User: A lone tryptophan sits on a strand at this site on the YopX domain-containing protein of Ruthenibacterium lactatiformans. How does a nanobody engage the surface around it?

Target sequence: MKKLWKFEWDSDYAFIGGIFKATDEQIKNAIGKTIYLGEAEGKHSEVYGVLEENDIVLVSDNPIAVKIIPEFGYNPLGYISDEDV

Starting nanobody, numbered sequentially: QVQLQESGGGLVQAGGSLRLSCAVSGSISGIVAMDWYRQAPGKQRELVASLIDGIPAGYADSVKGRFTITRDNAKNTVYLQMNSLKPEDTAVYYCHAIEAVRGPPPSNIDYWGQGTQVTVSS

Co-folded model of the target and the binder:
Amino acid sequence: MKKLWKFEWDSDYAFIGGIFKATDEQIKNAIGKTIYLGEAEGKHSEVYGVLEENDIVLVSDNPIAVKIIPEFGYNPLGYISDEDV
Amino acid sequence: QVQLQESGGGLVQAGGSLRLSCAVSGSISGIVAMDWYRQAPGKQRELVASLIDGIPAGYADSVKGRFTITRDNAKNTVYLQMNSLKPEDTAVYYCHAIEAVRGPPPSNIDYWGQGTQVTVSS
Repeated sequence: MKKLWKFEWDSDYAFIGGIFKATDEQIKNAIGKTIYLGEAEGKHSEVYGVLEENDIVLVSDNPIAVKIIPEFGYNPLGYISDEDV
Repeated sequence: QVQLQESGGGLVQAGGSLRLSCAVSGSISGIVAMDWYRQAPGKQRELVASLIDGIPAGYADSVKGRFTITRDNAKNTVYLQMNSLKPEDTAVYYCHAIEAVRGPPPSNIDYWGQGTQVTVSS
């Protein structure tokens, strides 16, 4: 069952975040993985780091809220670094 | 603890407008979403609008284009602007807040106001 989550990182330049939809299993599997957002803060830095539990909060598990609220900003699960060569 | 107080309900003719207010007080730092629900006689309570900071608001299909949810952070107040009202919008309207509780496992605490009656006459 997908739920509504908030992702938030502080960076040297600005806050980076998003509202996204994912299952509990998808969240669990993503924690501890490296997330690479590239030049999310513009041209002066690359943004990446390990996704930690405190970077993610549950916003809603109500199926109707999950349906009507749009995703916005970054879904960190779409930016997991590929460690294969 | 969070307390929610609705106001602004009343009787209005079809085609008219109302603005509902929800004053939010207490320990609000953990609130991640503010919603409006409604319950018409003989029907289940339904989500009308939902607001999360930094994203476009979500709306039920039945109210899209007519209702707007906004927040005034200086007043800790959430509004529901209701335009082009129809008799089927008649309901008790409830303010709802969601507090995020960090895990493991992550969870929410729900807060509800006592409701305000909106009656739309033909």

Model: CDR3 rests against target Trp5, Val57 and Leu58, CDR1 meets Val59, CDR2 covers Ile19, Ile69 and Phe72, and the framework reaches a short helix. Every structure and binding effect here is computed, and however believable, none is measured.

User: What do Arg102→Leu, Ser107→Leu and Asn108→Ile do in the nanobody's CDR3?

Model: Predicted affinity is much lower, with no reliable placement. Arg102 and Asn108 hydrogen-bond to the backbone of target Asn54 and Leu58, while Ser107 only grazes Leu58. Hydrocarbon side chains cannot form such bonds, which may explain the loss.

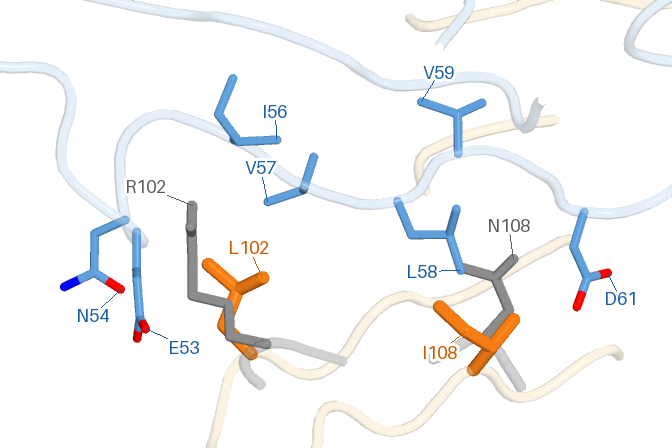
Asn108→Ile and Arg102→Leu, overlaid on the parent pose near target Asn54 and Leu58, with old side chains gray, new ones orange and target residues blue. The close-ups each come from a single predicted structure, whose polar contacts are dashed; a bond that most other predictions lack is treated as absent in the text.

User: And Ser50→Asn, Gly58→Asn and Tyr59→Leu in CDR2?

Model: Predicted affinity is far lower, and the pose is uncertain. Ser50 lies against target Ile69, and the other two skim Ile68. Polar amides may suit this greasy patch poorly.

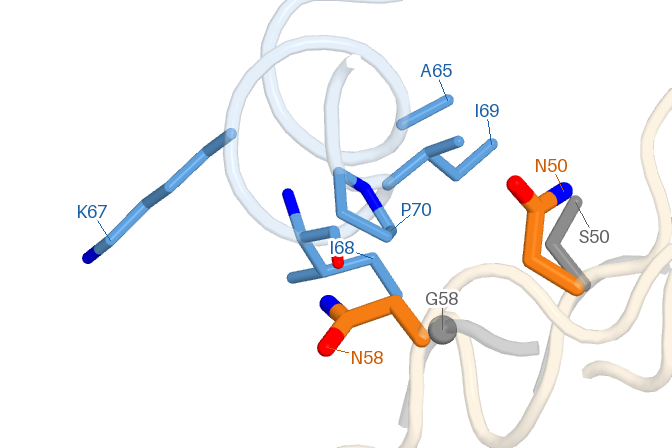
Gly58→Asn and Ser50→Asn, overlaid on the parent pose near target Ile68 and Ile69.

User: What about Tyr59→Val with Asn108→Asp?

Model: This variant has much lower predicted affinity and no dependable pose. Tyr59 hardly meets target Ile68, but Asn108 bonds to target Leu58's backbone. Aspartate lacks the amide's hydrogen donor, a possible cause.

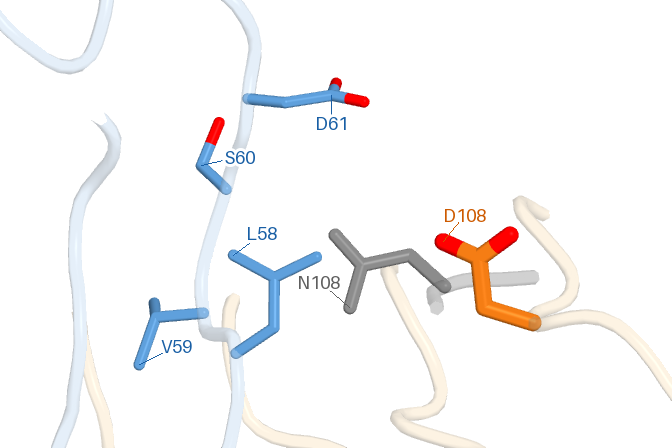
Asn108→Asp, overlaid on the parent pose near target Leu58 and Asp61.

User: Val32→Trp and Ala33→Trp in CDR1, plus Gly54→Phe in CDR2?

Model: Predicted affinity is far lower, without a settled pose. Val32 and, faintly, Ala33 meet target Val59, while Gly54 skims target Phe72. The rings probably need more room than these small residues leave.

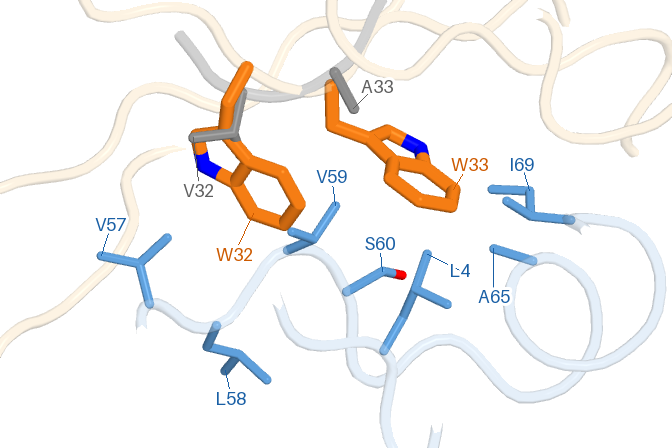
Ala33→Trp and Val32→Trp, overlaid on the parent pose near target Val59 and Ser60.

User: Gly54→Asn with Ile98→Ser in CDR3?

Model: Predicted affinity is higher, and this becomes the parent sequence. Ile98 only brushes target Val59 and Ser60, whereas serine hydrogen-bonds to Val59's backbone. The binder's new Asn54 makes no lasting contact, so the bond is a plausible, though unisolated, explanation.

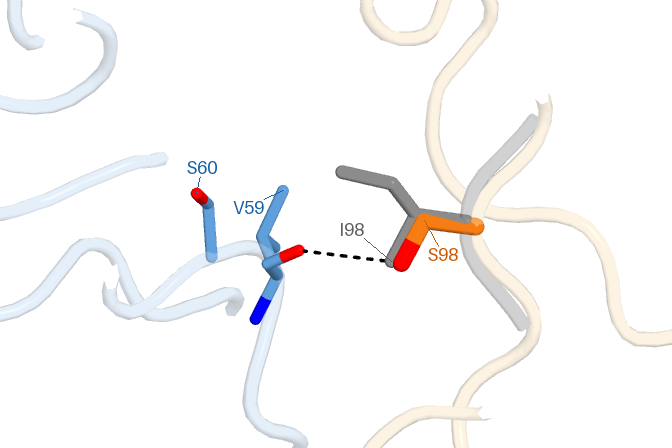
Ile98→Ser beside target Val59 and Ser60.

User: How do Ile55→Leu and Arg102→Phe compare with that parent?

Model: They give much lower predicted affinity and an unresolved pose. Ile55 nestles against target Ile19 and Phe72, where leucine's different branching might fit less well. Phenylalanine also cannot replace arginine's bond to target Asn54.

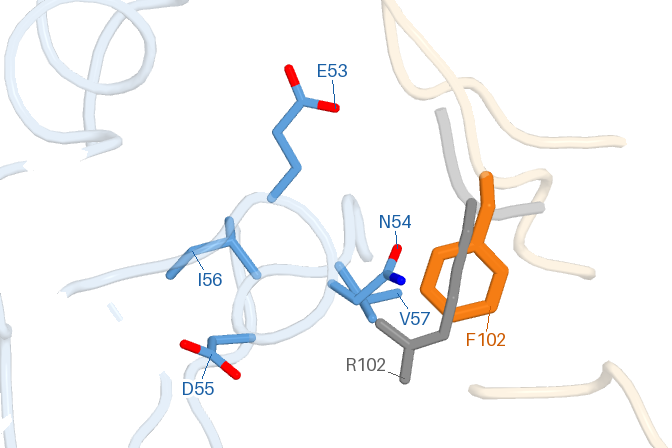
Arg102→Phe near target Asn54 and Val57.

User: Ala33→Phe with Arg102→Tyr?

Model: Predicted affinity is far lower, with no trustworthy placement. A rigid ring at 33 may crowd target Val59, which alanine just reaches, and the arginine that holds target Asn54 and Val57 is gone.

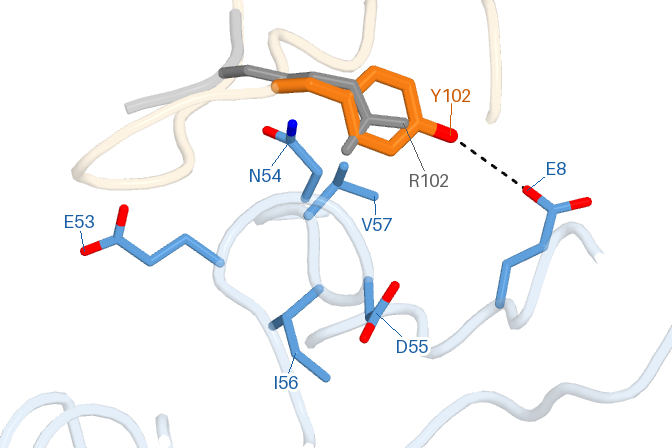
Arg102→Tyr near target Asn54 and Val57.

User: Gly58→Asp, Tyr59→Phe and Ser107→Gly?

Model: Much lower predicted affinity results, and the pose is unclear. The original residues touch only lightly, Gly58 and Tyr59 at target Ile68 and Ser107 at target Leu58. Those contacts explain little, though a charge beside isoleucines could be costly.

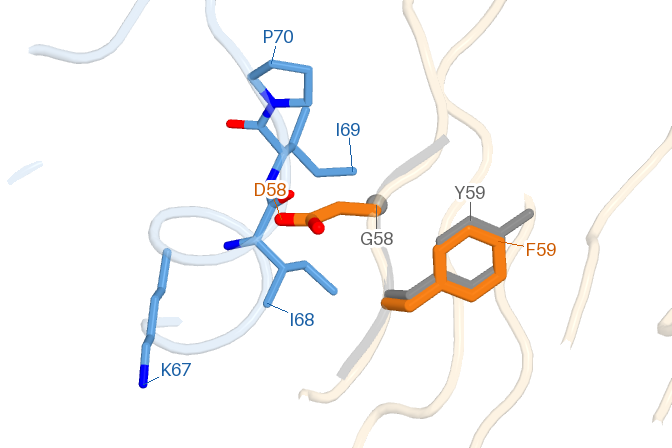
Gly58→Asp and Tyr59→Phe, overlaid on the parent pose near target Ile68 and Ile69.

User: Val32→Ala with Pro106→Ile?

Model: Predicted affinity is far lower, with no convincing pose. Alanine offers target Val59 less surface than valine does. Pro106 leans on target Trp5, and its ring may also hold CDR3 in shape.

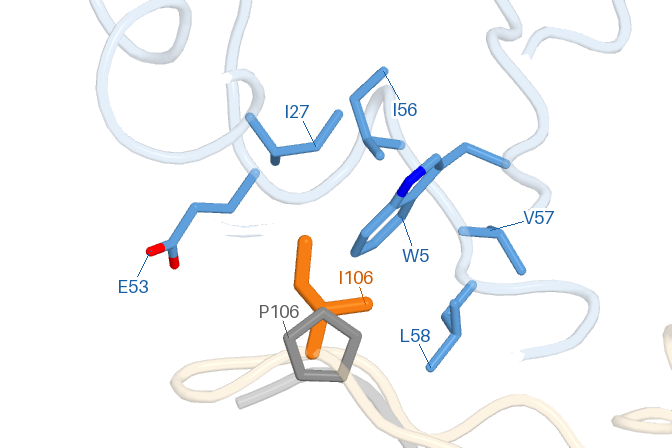
Pro106→Ile beside target Trp5 and Leu58.

User: Asp53→Ser, Ser98→Tyr and Pro104→Gln?

Model: The variant is much lower in predicted affinity and cannot be placed reliably. It gives up Asp53's salt bridge to target Lys6 and the small serine bonded to target Val59, and either could matter. Pro104 merely grazes target Glu53.

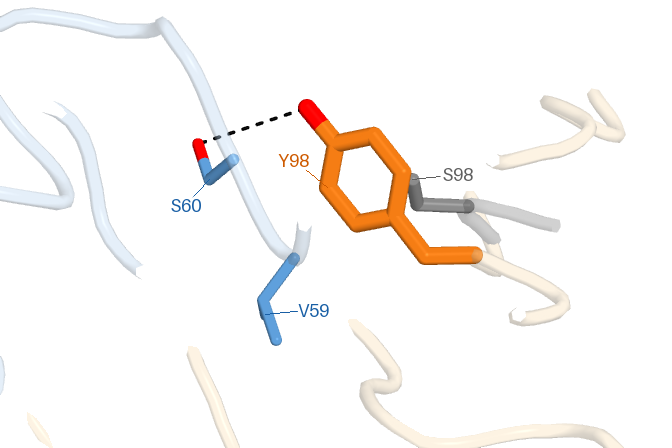
Ser98→Tyr beside target Val59 and Ser60.

User: Asp53→Glu with Arg102→Tyr?

Model: Predicted affinity is lower. Glutamate keeps the charge but loses the bridge to target Lys6, suggesting that length matters. Tyrosine still touches target Asn54 and Val57, without the hydrogen bond. Since a pose survives here, Phe33 probably contributes to the larger loss in the other Tyr102 variant.

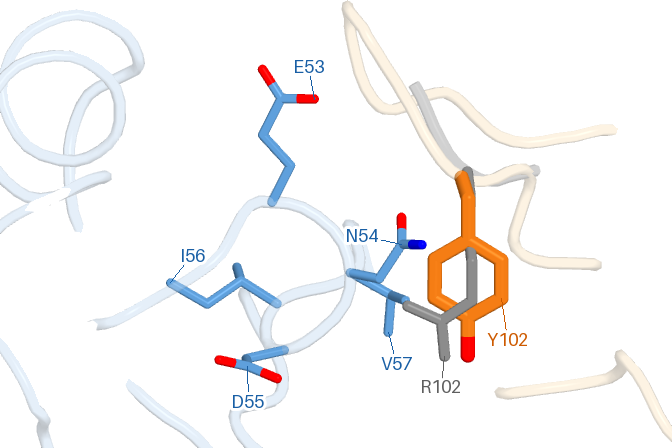
Arg102→Tyr against target Asn54 and Val57.

User: Ser50→Leu, Tyr59→Trp and Pro104→Leu?

Model: Together they lower predicted affinity. Leu50 keeps target Ile69, Trp59 still only skims target Ile68, and Leu104 reaches target Lys28, Ile31 and Glu53. Binder Ala57 gains Ile69, but Ile52 loses it, Ser98 loses its bond and Arg102 leaves target Val57. The new contacts seem to come at the expense of established ones.

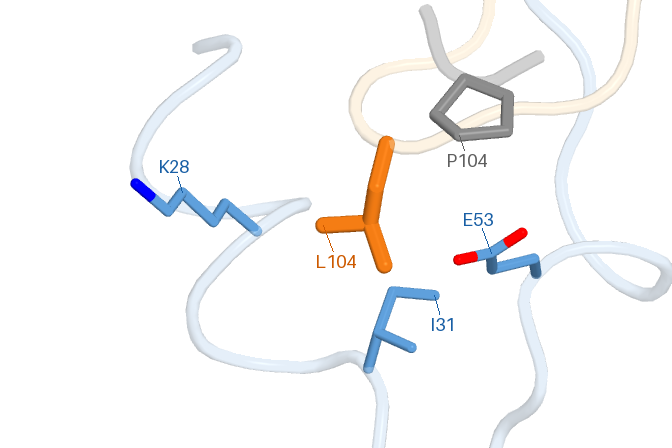
Pro104→Leu against target Lys28, Ile31 and Glu53.

User: Ala33→Gly with Arg102→Leu?

Model: Predicted affinity is lower. Glycine loses alanine's faint touch on target Val59. Leucine stays against target Asn54 but lacks both the hydrogen bond and the Val57 contact, which suggests that arginine's reach and polar tip both count.

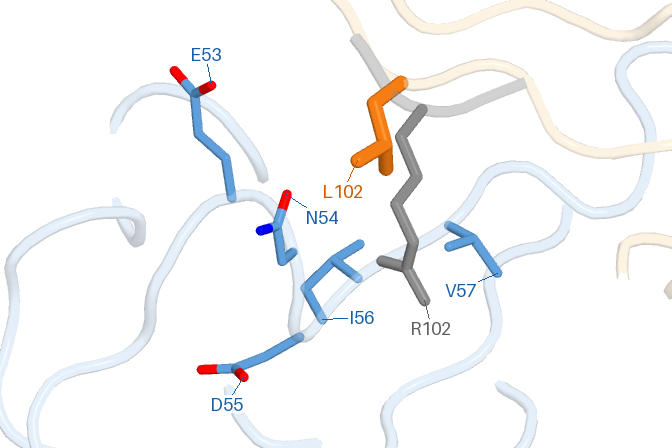
Arg102→Leu near target Asn54 and Val57.

User: Ala33→Met, Ile52→Val and Ser107→Gly?

Model: Higher predicted affinity makes this the new parent sequence. Met33 settles onto target Val59 and Ser60, perhaps because a flexible chain fits where rings may not. Val52 retains target Ile19, Val59 and Ile69, and Gly107 still just skims target Leu58. Binder Pro56 gains Ile19 and Ile69, while Ser98's bond disappears and so seems dispensable. No substitution can be credited alone.

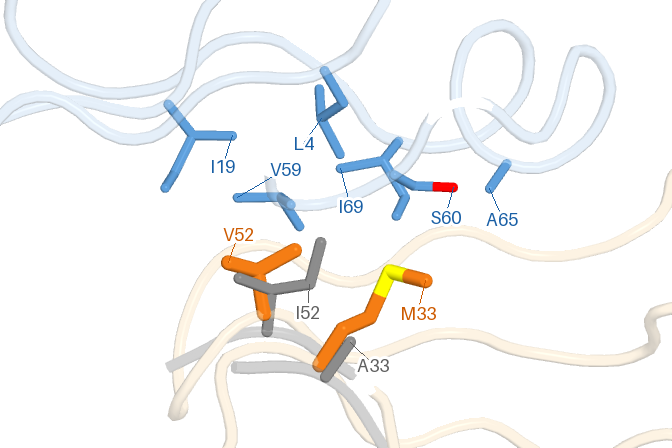
Ile52→Val and Ala33→Met near target Ile19, Val59, Ser60 and Ile69.

User: Ser50→Gln with Tyr59→Lys?

Model: Predicted affinity is far lower, and the placement is doubtful. Serine sits against target Ile69 and tyrosine at the edge of Ile68. Long polar or charged replacements probably suit those isoleucines poorly.

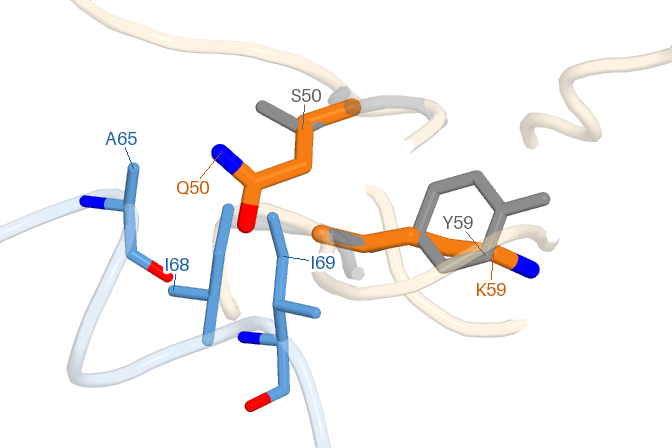
Ser50→Gln and Tyr59→Lys, overlaid on the parent pose near target Ile68 and Ile69.

User: Ile55→Val, Pro56→Val and, in CDR3, Asp110→His?

Model: Predicted affinity is higher, so all three are kept. Val55 retains target Phe72, while Val56 keeps target Ile19, Ile69 and Pro70 but lets go of Phe72. Asp53 now also lies against target Lys6. Position 110 has no stable contact before or after, so the contacts only partly explain the gain.

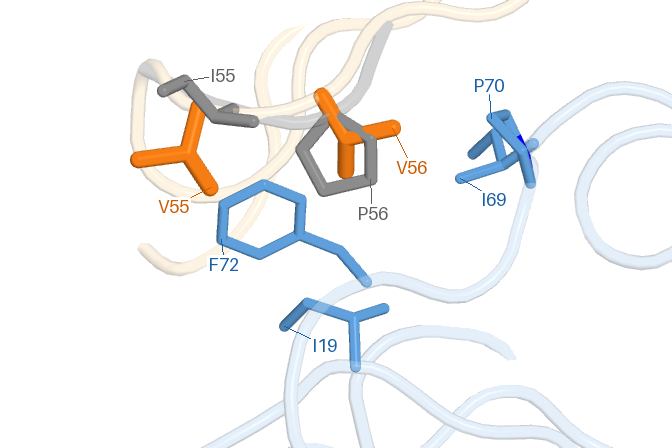
Pro56→Val and Ile55→Val near target Ile19, Ile69, Pro70 and Phe72.

User: Which design is best overall?

Model: That last variant, with much higher predicted affinity than the start and a confidently modelled interface. It carries Ala33→Met, Ile52→Val, Gly54→Asn, Ile55→Val, Pro56→Val, Ile98→Ser, Ser107→Gly and Asp110→His.

Final sequence: QVQLQESGGGLVQAGGSLRLSCAVSGSISGIVMMDWYRQAPGKQRELVASLVDNVVAGYADSVKGRFTITRDNAKNTVYLQMNSLKPEDTAVYYCHASEAVRGPPPGNIHYWGQGTQVTVSS

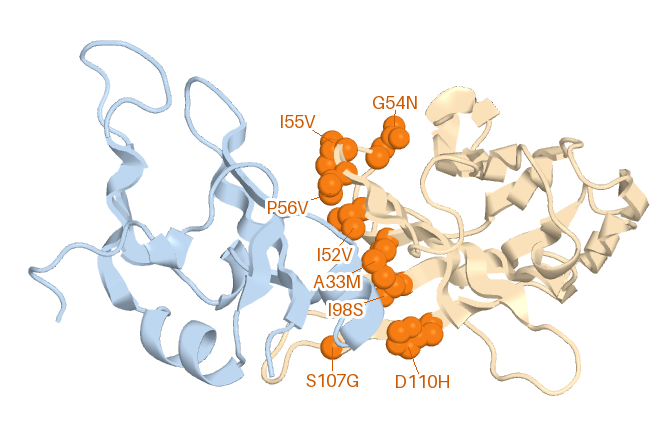
The final complex, with the target pale blue, the binder pale orange and side chains that differ from the start as orange spheres.

User: So what does this target want from a binder?

Model: The predictions favor compact hydrophobic residues at binder positions 32, 52, 55 and 56, covering target Val59, Ile19, Ile69 and Phe72, with flexible methionine at 33 and Pro106 against target Trp5. They favor keeping Arg102 and Asn108 for backbone hydrogen bonds, and Asp53 for target Lys6. Framework Tyr37, bonded to target Asn62, and Leu47, on the helix, also contribute contacts but are never varied.

They disfavor aromatic rings at 32 and 33, larger residues at 50 and 58, and replacing Tyr59 or the polar anchors. Because substitutions always come in groups, each preference remains an inference.